# A minibinder against an archaeal DUF2283 protein

The target, a DUF2283 domain-containing protein from Archaea: MKDFDFSYDKVNDDLFMYYPKSRSKGSVEIGNIILDYNAKKEIVAIQLLNASRLIKDMLVDEKIDMKLFLASLTACKVNIKTDNSLTTIRFYLTTASKEIMPVLSMPILMRSSPALACA

The starting binder, 90 residues long: MLLRFSPPDLDPDGDIVLTLRAPPDDLSPLLTPDSPEVKESAIRAYNRYVKINGLPPDPDLDPDRVEVVDAYYEEDEDGEEEVVLEIVIR

Co-folded model of the target and the binder:
């Protein structure tokens, strides 16, 4: 689990979470989710578009003003696990008074072929 | 829609350059030089890059500064065809 820096653009509802001074070797954008990867194919940044709605959908019936919550963030921690078929990202988003732990699961987005990766 | 961006870089003239790759089936209708979706995604890629590297942002960056300077087909690492856009931010 790593401490990520973060930036929330409340006008555009855009949450960007990133590991500082990492080297992005490119990014993949799928719908409202954008992931940056380093040379080892590890996720080093996560950008959520329409973030308040997207995060609220990851939570079960929480009565949270999500835009206010995201605008009040004081800490962001991220845990990322990838197996053969799925990437699971667990967020730990903290304000002065509350912490939420949304979970995002997605198919592996980087093409992985052991033969092509070695060639 | 699955878009892959290279990290932005500086060319010798000081312009910001990056590459967008996408499967042809997913993005053929959006792969025009004037696509607002492509230009907005390029701006986001630049803004992520400056944040990650601790560089100063460009608050005046807008789609009018983004130009797609080349578009072509290429095979990816698995032999699958991709559309490639070469993008410059002036």
């Amino acid at each position: 689990m790593k401490d990520f820096d973060f930036s929330y653009d409340k006008v555009n509802d855009d949450l960007f979470m990133y590991y500082p001074k990492s080297r992005s070797k490119g990014s993949v954008e799928i719908g409202n989710i954008i992931l940056d990867y380093n040379a080892k194919k590890e996720i080093v940044a996560i950008q959520l578009l329409n973030a308040s709605r997207l995060i609220k959908d990851m939570l079960v019936d929480e009565k949270i003003d999500m835009k206010l919550f995201l605008a009040s963030l004081t800490a962001c921690k991220v845990n990322i696990k990838t197996d053969n078929s799925l990437t699971t990202i667990r967020f730990y988003l903290t304000t002065a008074s509350k912490e939420i732990m949304p979970v995002l699961s997605m198919p592996i987005l980087m093409r992985s072929s052991p033969a092509l990766a070695c060639a | 829609m699955l878009l892959r961006f290279s990290p932005p870089d500086l060319d010798p003239d000081g312009d910001i350059v990056l590459t967008l790759r996408a499967p042809p089936d997913d993005l053929s209708p959006l792969l025009t030089p004037d696509s607002p979706e492509v230009k907005e995604s390029a701006i986001r890629a630049y803004n992520r890059y400056v944040k990650i590297n601790g560089l100063p942002p460009d608050p005046d960056l807008d789609p009018d500064r983004v130009e797609v300077v080349d578009a072509y087909y290429e095979e990816d690492e698995d032999g699958e065809e991709e559309v490639v856009l070469e993008i410059v931010i002036r």

The binder's first strand pairs with the target's strand at Ser27 to Glu29. Its second helix lies across target Phe16, Tyr18, Ile34 and Leu49, with polar contacts to Glu29, Asp36 and Gln47. A binder loop also reaches target Arg111.

All structures and binding outcomes here are predictions, with no experimental measurements behind them. Each mutant is made from, and compared with, the best design so far, called the working design.

## Helix 2 and strand 1

Binder Lys51, in helix 2, hydrogen-bonds to target Ser7 and rests on Phe16 and Tyr18. True or false: with K51R, the binder is predicted to bind less well.

Result: True. Arg51 keeps those contacts and adds a hydrogen bond to Tyr18, but binder Ile52 shifts from Tyr18 to target Ser24, and binder Asp78 loses its salt bridge to Arg111. The larger side chain may unsettle its neighbour's packing. Lysine stays.

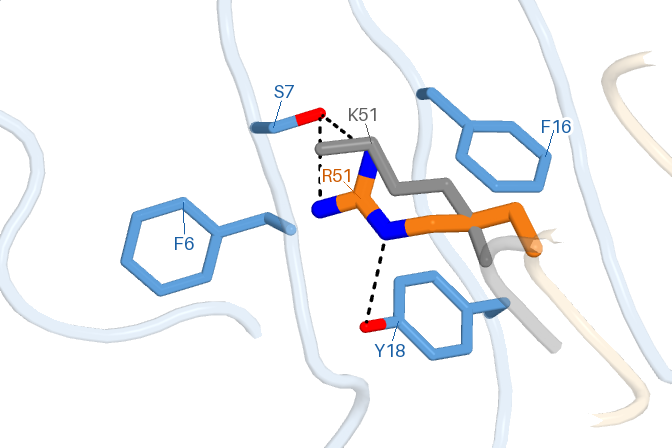
K51R, with the old side chain gray, the new one orange, and target Ser7, Phe16 and Tyr18 blue. Only one of the repeated predictions is pictured each time, with dashes for its possible hydrogen bonds; a bond that most other predictions lack is treated as absent in the text.

In strand 1, binder Arg4 lies against target Val28, while Pro7, in the following loop, touches target Lys25. Is the R4F, P7A mutant better, worse or a tie?

Result: Better, by prediction, and both swaps enter the working design. Phe4 packs against Val28 and Arg111, and Ala7 adds a backbone hydrogen bond to Lys25. Binder Leu2 leaves Val28, and Asp78 loses its salt bridge here too. A ring plausibly suits the greasy valine, and alanine has the backbone NH that proline lacks, but neither swap can take the credit alone.

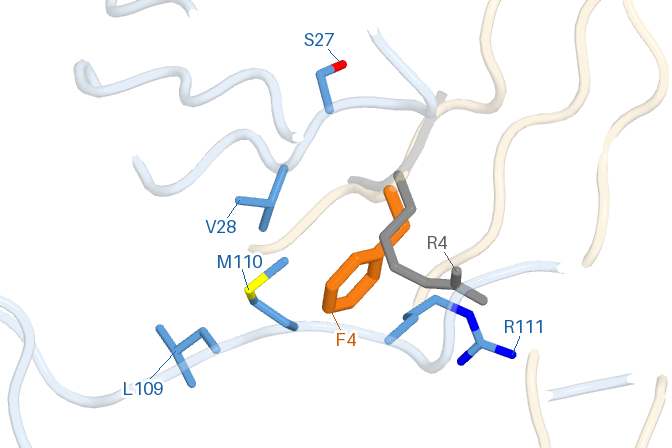
R4F beside target Val28, Leu109 and Arg111.

Binder Arg48, in helix 2, packs against target Phe16, Ile34 and Gln47, hydrogen-bonds to Ser27 and Gln47, and forms a salt bridge with Asp36. Is R48K a good or a bad idea for binding?

Result: A bad idea; predicted binding drops sharply, and no reliable complex emerges. Lysine keeps the charge, but its single amino group probably cannot serve all the partners that arginine's broad, flat guanidinium reaches.

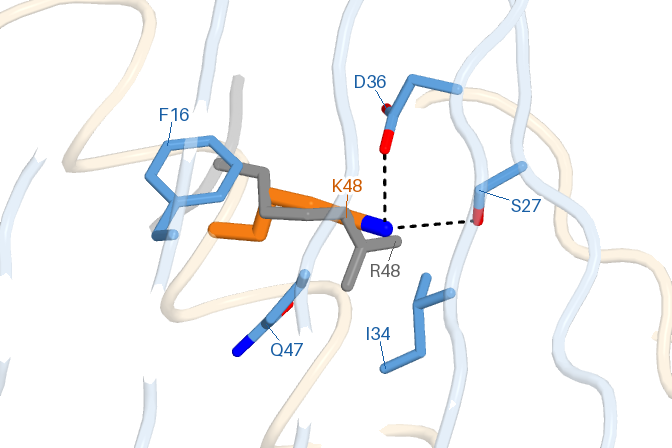
R48K among target Phe16, Ser27, Ile34, Asp36 and Gln47.

Binder Leu3 touches target Glu29 and pairs with its backbone. Binder Ile52, in helix 2, packs against target Phe16, Tyr18 and Ser22, with a backbone hydrogen bond to Lys21. Do L3A and I52D together give a better, worse or equivalent binder?

Result: A far worse binder is predicted, with no dependable placement on the target. Both swaps remove hydrophobic surface, and this mutant alone cannot apportion the blame.

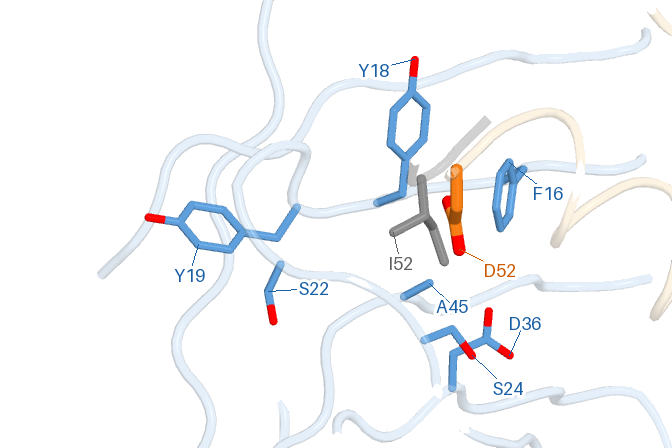
I52D near target Phe16, Tyr18, Ser22 and Asp36.

Would I52D by itself, changing that same contact with target Phe16 and Tyr18, make a stronger or a weaker candidate?

Result: Much weaker, it seems, as the modelled binding mode is again uncertain. This swap suffices for the loss, leaving the effect of L3A unknown. A carboxylate is probably costly to bury against aromatic rings, especially near the target's acidic Asp36.

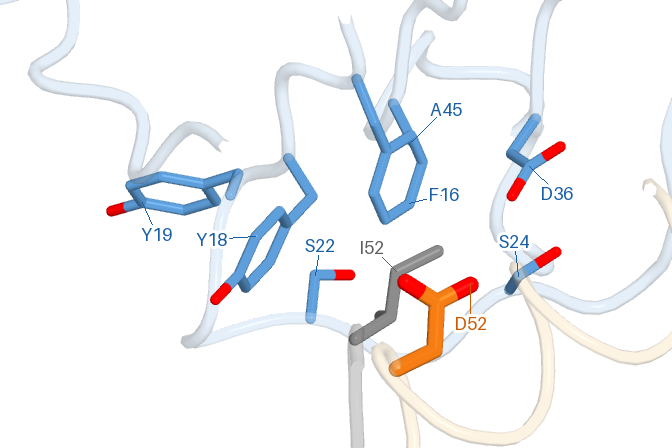
I52D alone, with target Phe16, Tyr18, Ser24 and Asp36.

## The acidic loop and the helix face

Binder Glu77, in a loop, hydrogen-bonds to target Ser112. True or false: with E77D, the binder is expected to bind less well.

Result: False; predicted binding is about the same. The shorter Asp77 touches Ser112 without the hydrogen bond, and binder Arg21 gains contact with target Pro114. That bond appears to matter little. The working design keeps Glu77.

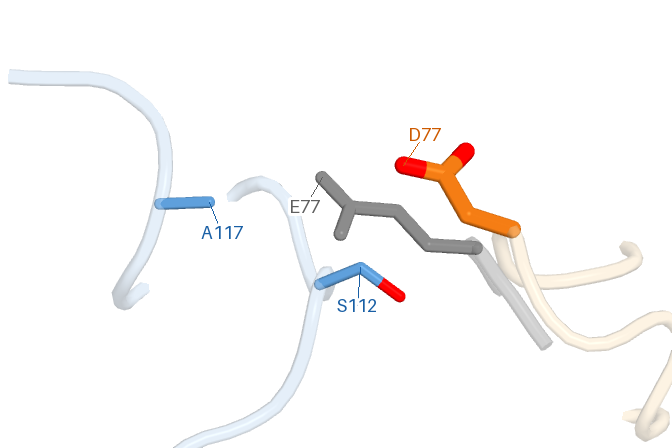
E77D near target Ser112 and Ala117.

Binder Arg44, one helical turn before Arg48, forms a salt bridge with target Glu29 and leans on Leu49. Is the R44Y mutant better, worse or a tie?

Result: Far worse, with no convincing complex predicted. Tyrosine cannot supply a positive charge for Glu29, and its rigid ring may fit poorly where a flexible chain lay.

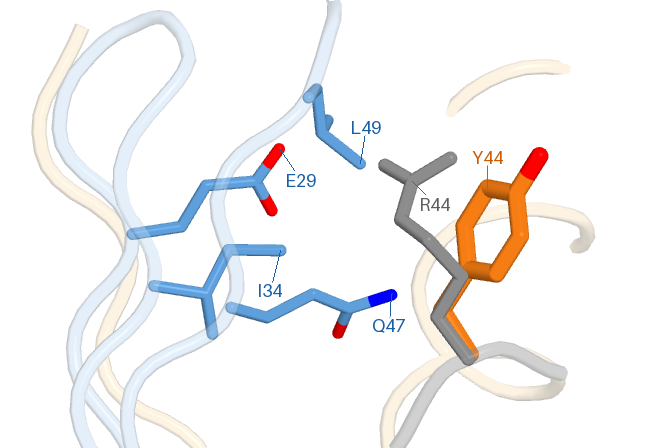
R44Y among target Glu29, Ile34, Gln47 and Leu49.

Binder Met1 makes a backbone hydrogen bond with target Gly31, and binder Ile52 sits on the Phe16 and Tyr18 rings. Is combining M1H with I52F a good or a bad idea?

Result: A bad idea; computed binding falls. His1 only grazes target Glu29, Ile30 and Gly31. Phe52 keeps both rings and reaches target Ser24, Asp36, Val44 and Ala45, so wider contact does not guarantee improvement. The lost backbone bond or crowding by the new ring could be responsible. Neither swap is kept.

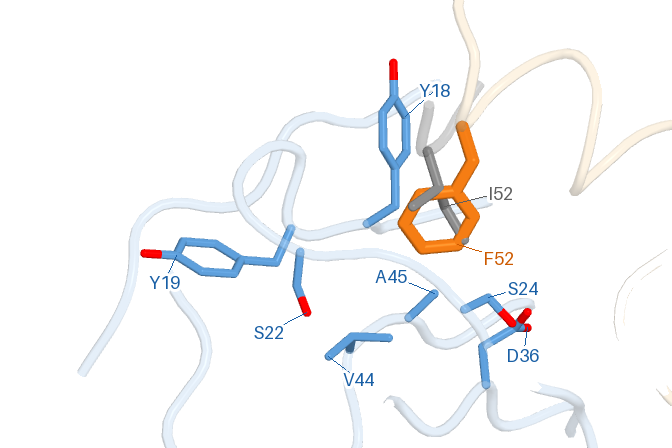
I52F among target Tyr18, Ser24, Asp36, Val44 and Ala45.

Binder Arg48 links target Asp36, Ser27 and Gln47. Does R48E give a better, worse or equivalent binder?

Result: A much worse one is predicted, and its position on the target cannot be trusted. Glutamate would face Asp36 with a like charge and cannot donate arginine's hydrogen bonds. Since lysine also fares badly, charge is probably only part of the requirement.

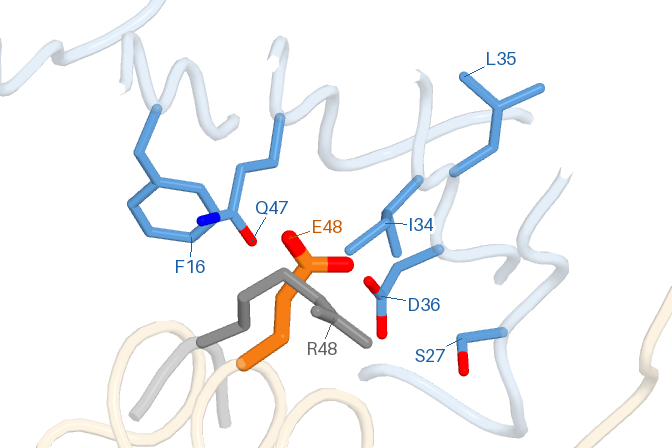
R48E with target Phe16, Ser27, Ile34, Asp36 and Gln47.

Binder Ser41, in helix 2, hydrogen-bonds to target Glu29. Would S41L, together with R48E at the Asp36 salt bridge, make a stronger or a weaker candidate?

Result: Far weaker, it seems, with no well-defined complex predicted. R48E does this unaided, so all we learn about leucine at 41 is that it provides no rescue.

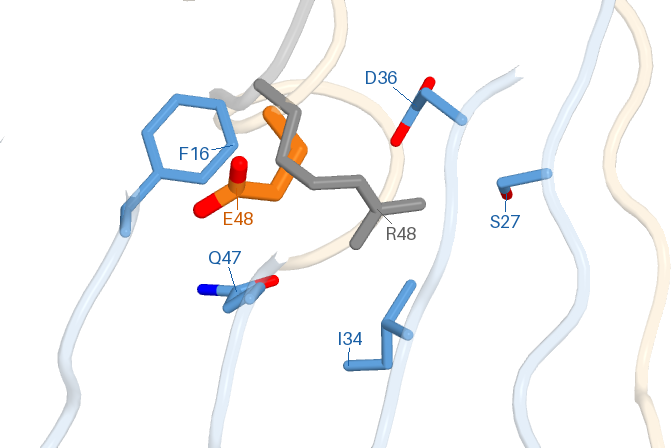
R48E, overlaid on the working design's pose, with target Ser27, Asp36 and Gln47.

## Along the paired strands and the aromatic patch

Binder Ser6, in strand 1, only brushes target Lys25 and Gly26, while binder Ser41 has its hydrogen bond to Glu29. True or false: with S6T and S41A, predicted binding is weaker.

Result: False; it is about level, and the working design is unchanged. Thr6 remains just as marginal, and Ala41 gives up the hydrogen bond, hardly reaching Glu29. That bond looks dispensable, perhaps because binder Arg44 already engages the same carboxylate.

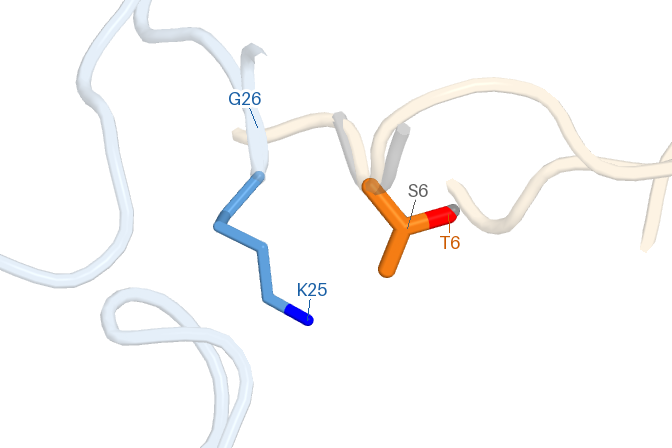
S6T beside target Lys25 and Gly26.

Binder Ile52 contacts target Phe16, Tyr18 and Ser22, plus the Lys21 backbone. Is the I52L mutant better, worse or a tie?

Result: A predicted tie, so isoleucine stays. Leu52 keeps Tyr18 and trades the other contacts for target Ala45. Alongside the aspartate and phenylalanine mutants, this suggests that a medium-sized hydrophobic side chain suits the patch, whatever its exact branching.

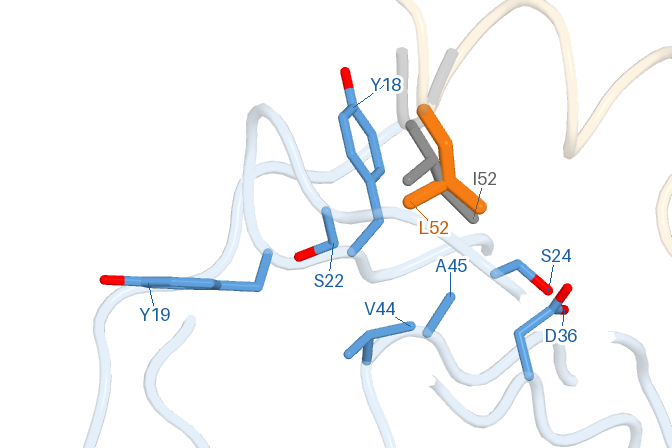
I52L near target Tyr18, Ser22 and Ala45.

Binder Phe4 packs against target Val28 and Arg111, whereas Gly54, in the loop after helix 2, has no lasting target contact. Is F4Y with G54E a good or a bad idea?

Result: Neither, really; predicted binding holds steady. Tyr4 keeps the packing and hydrogen-bonds to the backbone of target Leu109, while Glu54 touches target Lys21. These additions may only repay the cost of taking polar groups out of water. Neither is carried forward.

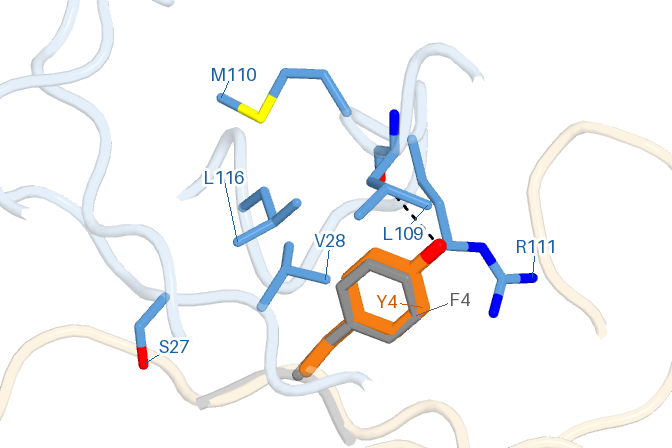
F4Y with target Val28, Leu109 and Arg111.

In helix 2, binder Arg48 combines its polar bonds with packing against target Phe16 and Ile34, while Asn53 scarcely reaches target Ser22. Do R48I and N53L give a better, worse or equivalent binder?

Result: A far worse binder is predicted, with no credible bound arrangement. Isoleucine is hydrophobic but offers nothing to target Asp36, Ser27 or Gln47. The other swaps at 48 make R48I the likely cause, though N53L is not tested separately.

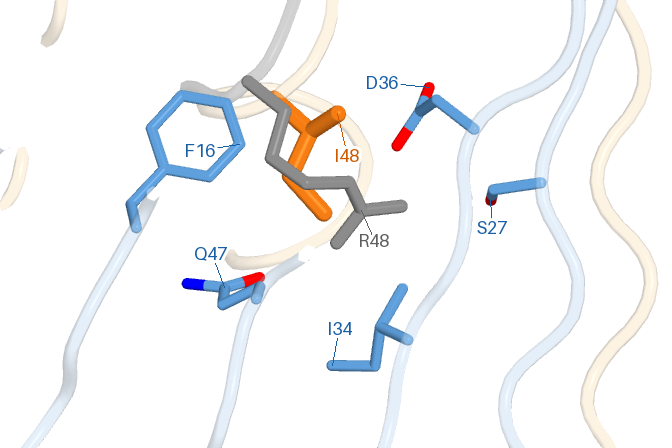
R48I, superimposed on the working design's pose, with target Phe16, Ile34 and Asp36.

Binder Arg44 pairs with target Glu29 and rests on Leu49. Would R44K make a stronger or a weaker candidate?

Result: Weaker, by prediction, though less drastically than with tyrosine. Lys44 keeps Leu49 but loses the salt bridge despite its charge. Arginine's reach and forked tip seem necessary to engage Glu29, and it stays.

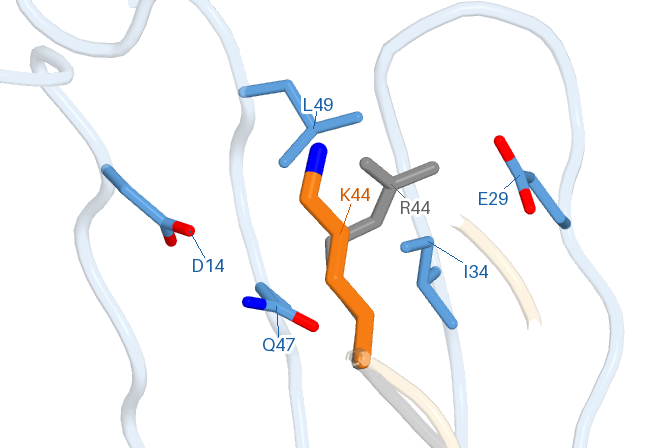
R44K among target Glu29, Ile34 and Leu49.

Binder Phe5, in strand 1, makes a backbone hydrogen bond with target Ser27. True or false: with F5L, the binder is predicted to bind less well.

Result: False; modelled binding improves, and F5L joins the working design. Leu5 keeps the backbone bond and adds packing against target Glu29. The smaller, more flexible side chain may settle more easily beside the paired strands.

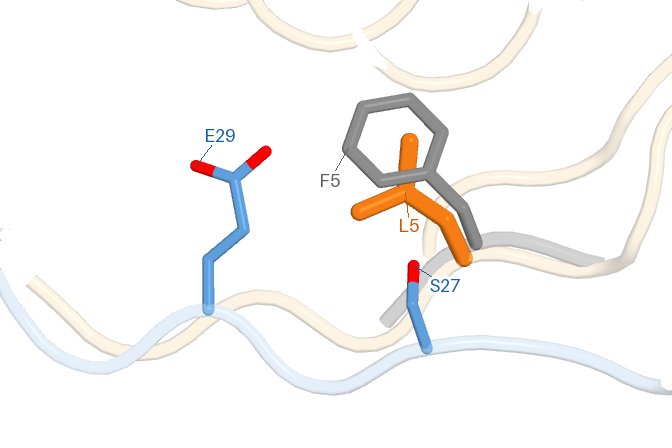
F5L beside target Ser27 and Glu29.

Neither binder Ile16, in strand 3, nor Asp78, in the acidic loop, now holds a persistent target contact. Is the I16P, D78Q mutant better, worse or a tie?

Result: A tie in predicted binding, so neither swap is kept. Pro16 stays away from the target, and Gln78 touches target Ser112. Binder Phe4 gains contact with target Met110, and binder Arg21 with Arg111. These peripheral contacts apparently add little.

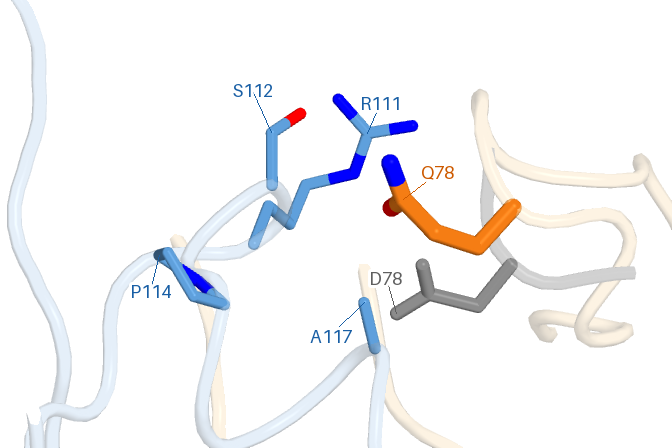
D78Q near target Arg111, Ser112 and Pro114.

## What the target wants

The best design carries R4F, F5L and P7A. It is predicted to bind far better than the starting binder, with a confidently modelled interface.

Its sequence: MLLFLSAPDLDPDGDIVLTLRAPPDDLSPLLTPDSPEVKESAIRAYNRYVKINGLPPDPDLDPDRVEVVDAYYEEDEDGEEEVVLEIVIR

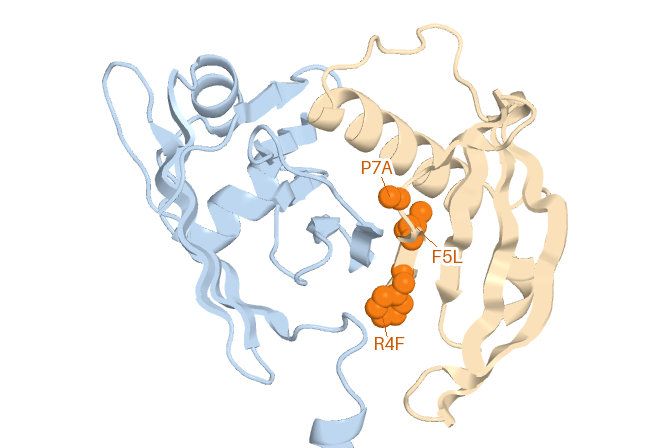
The final complex, with the target pale blue, the binder pale orange, and side chains that differ from the start as orange spheres.

The predictions favor a strand whose backbone pairs with the target's, binder residues 1, 3, 5 and 7 bonding to target Gly31, Glu29, Ser27 and Lys25. They favor leucine over phenylalanine at binder position 5 and, as a pair, an aromatic ring at 4 against target Val28 with alanine in place of proline at 7.

On helix 2, they favor arginine at 48 for target Asp36, Ser27 and Gln47, and at 44 for Glu29. Over target Phe16 and Tyr18, they prefer lysine to arginine at 51, and isoleucine or leucine at 52.

The swaps to avoid, by these predictions, are replacements of either arginine, even with lysine, and an acid at 52. Extra bulk at 52 is also suspect. Added contacts around the rim bring no clear predicted gain, so the paired strands and the central helix face deserve attention first.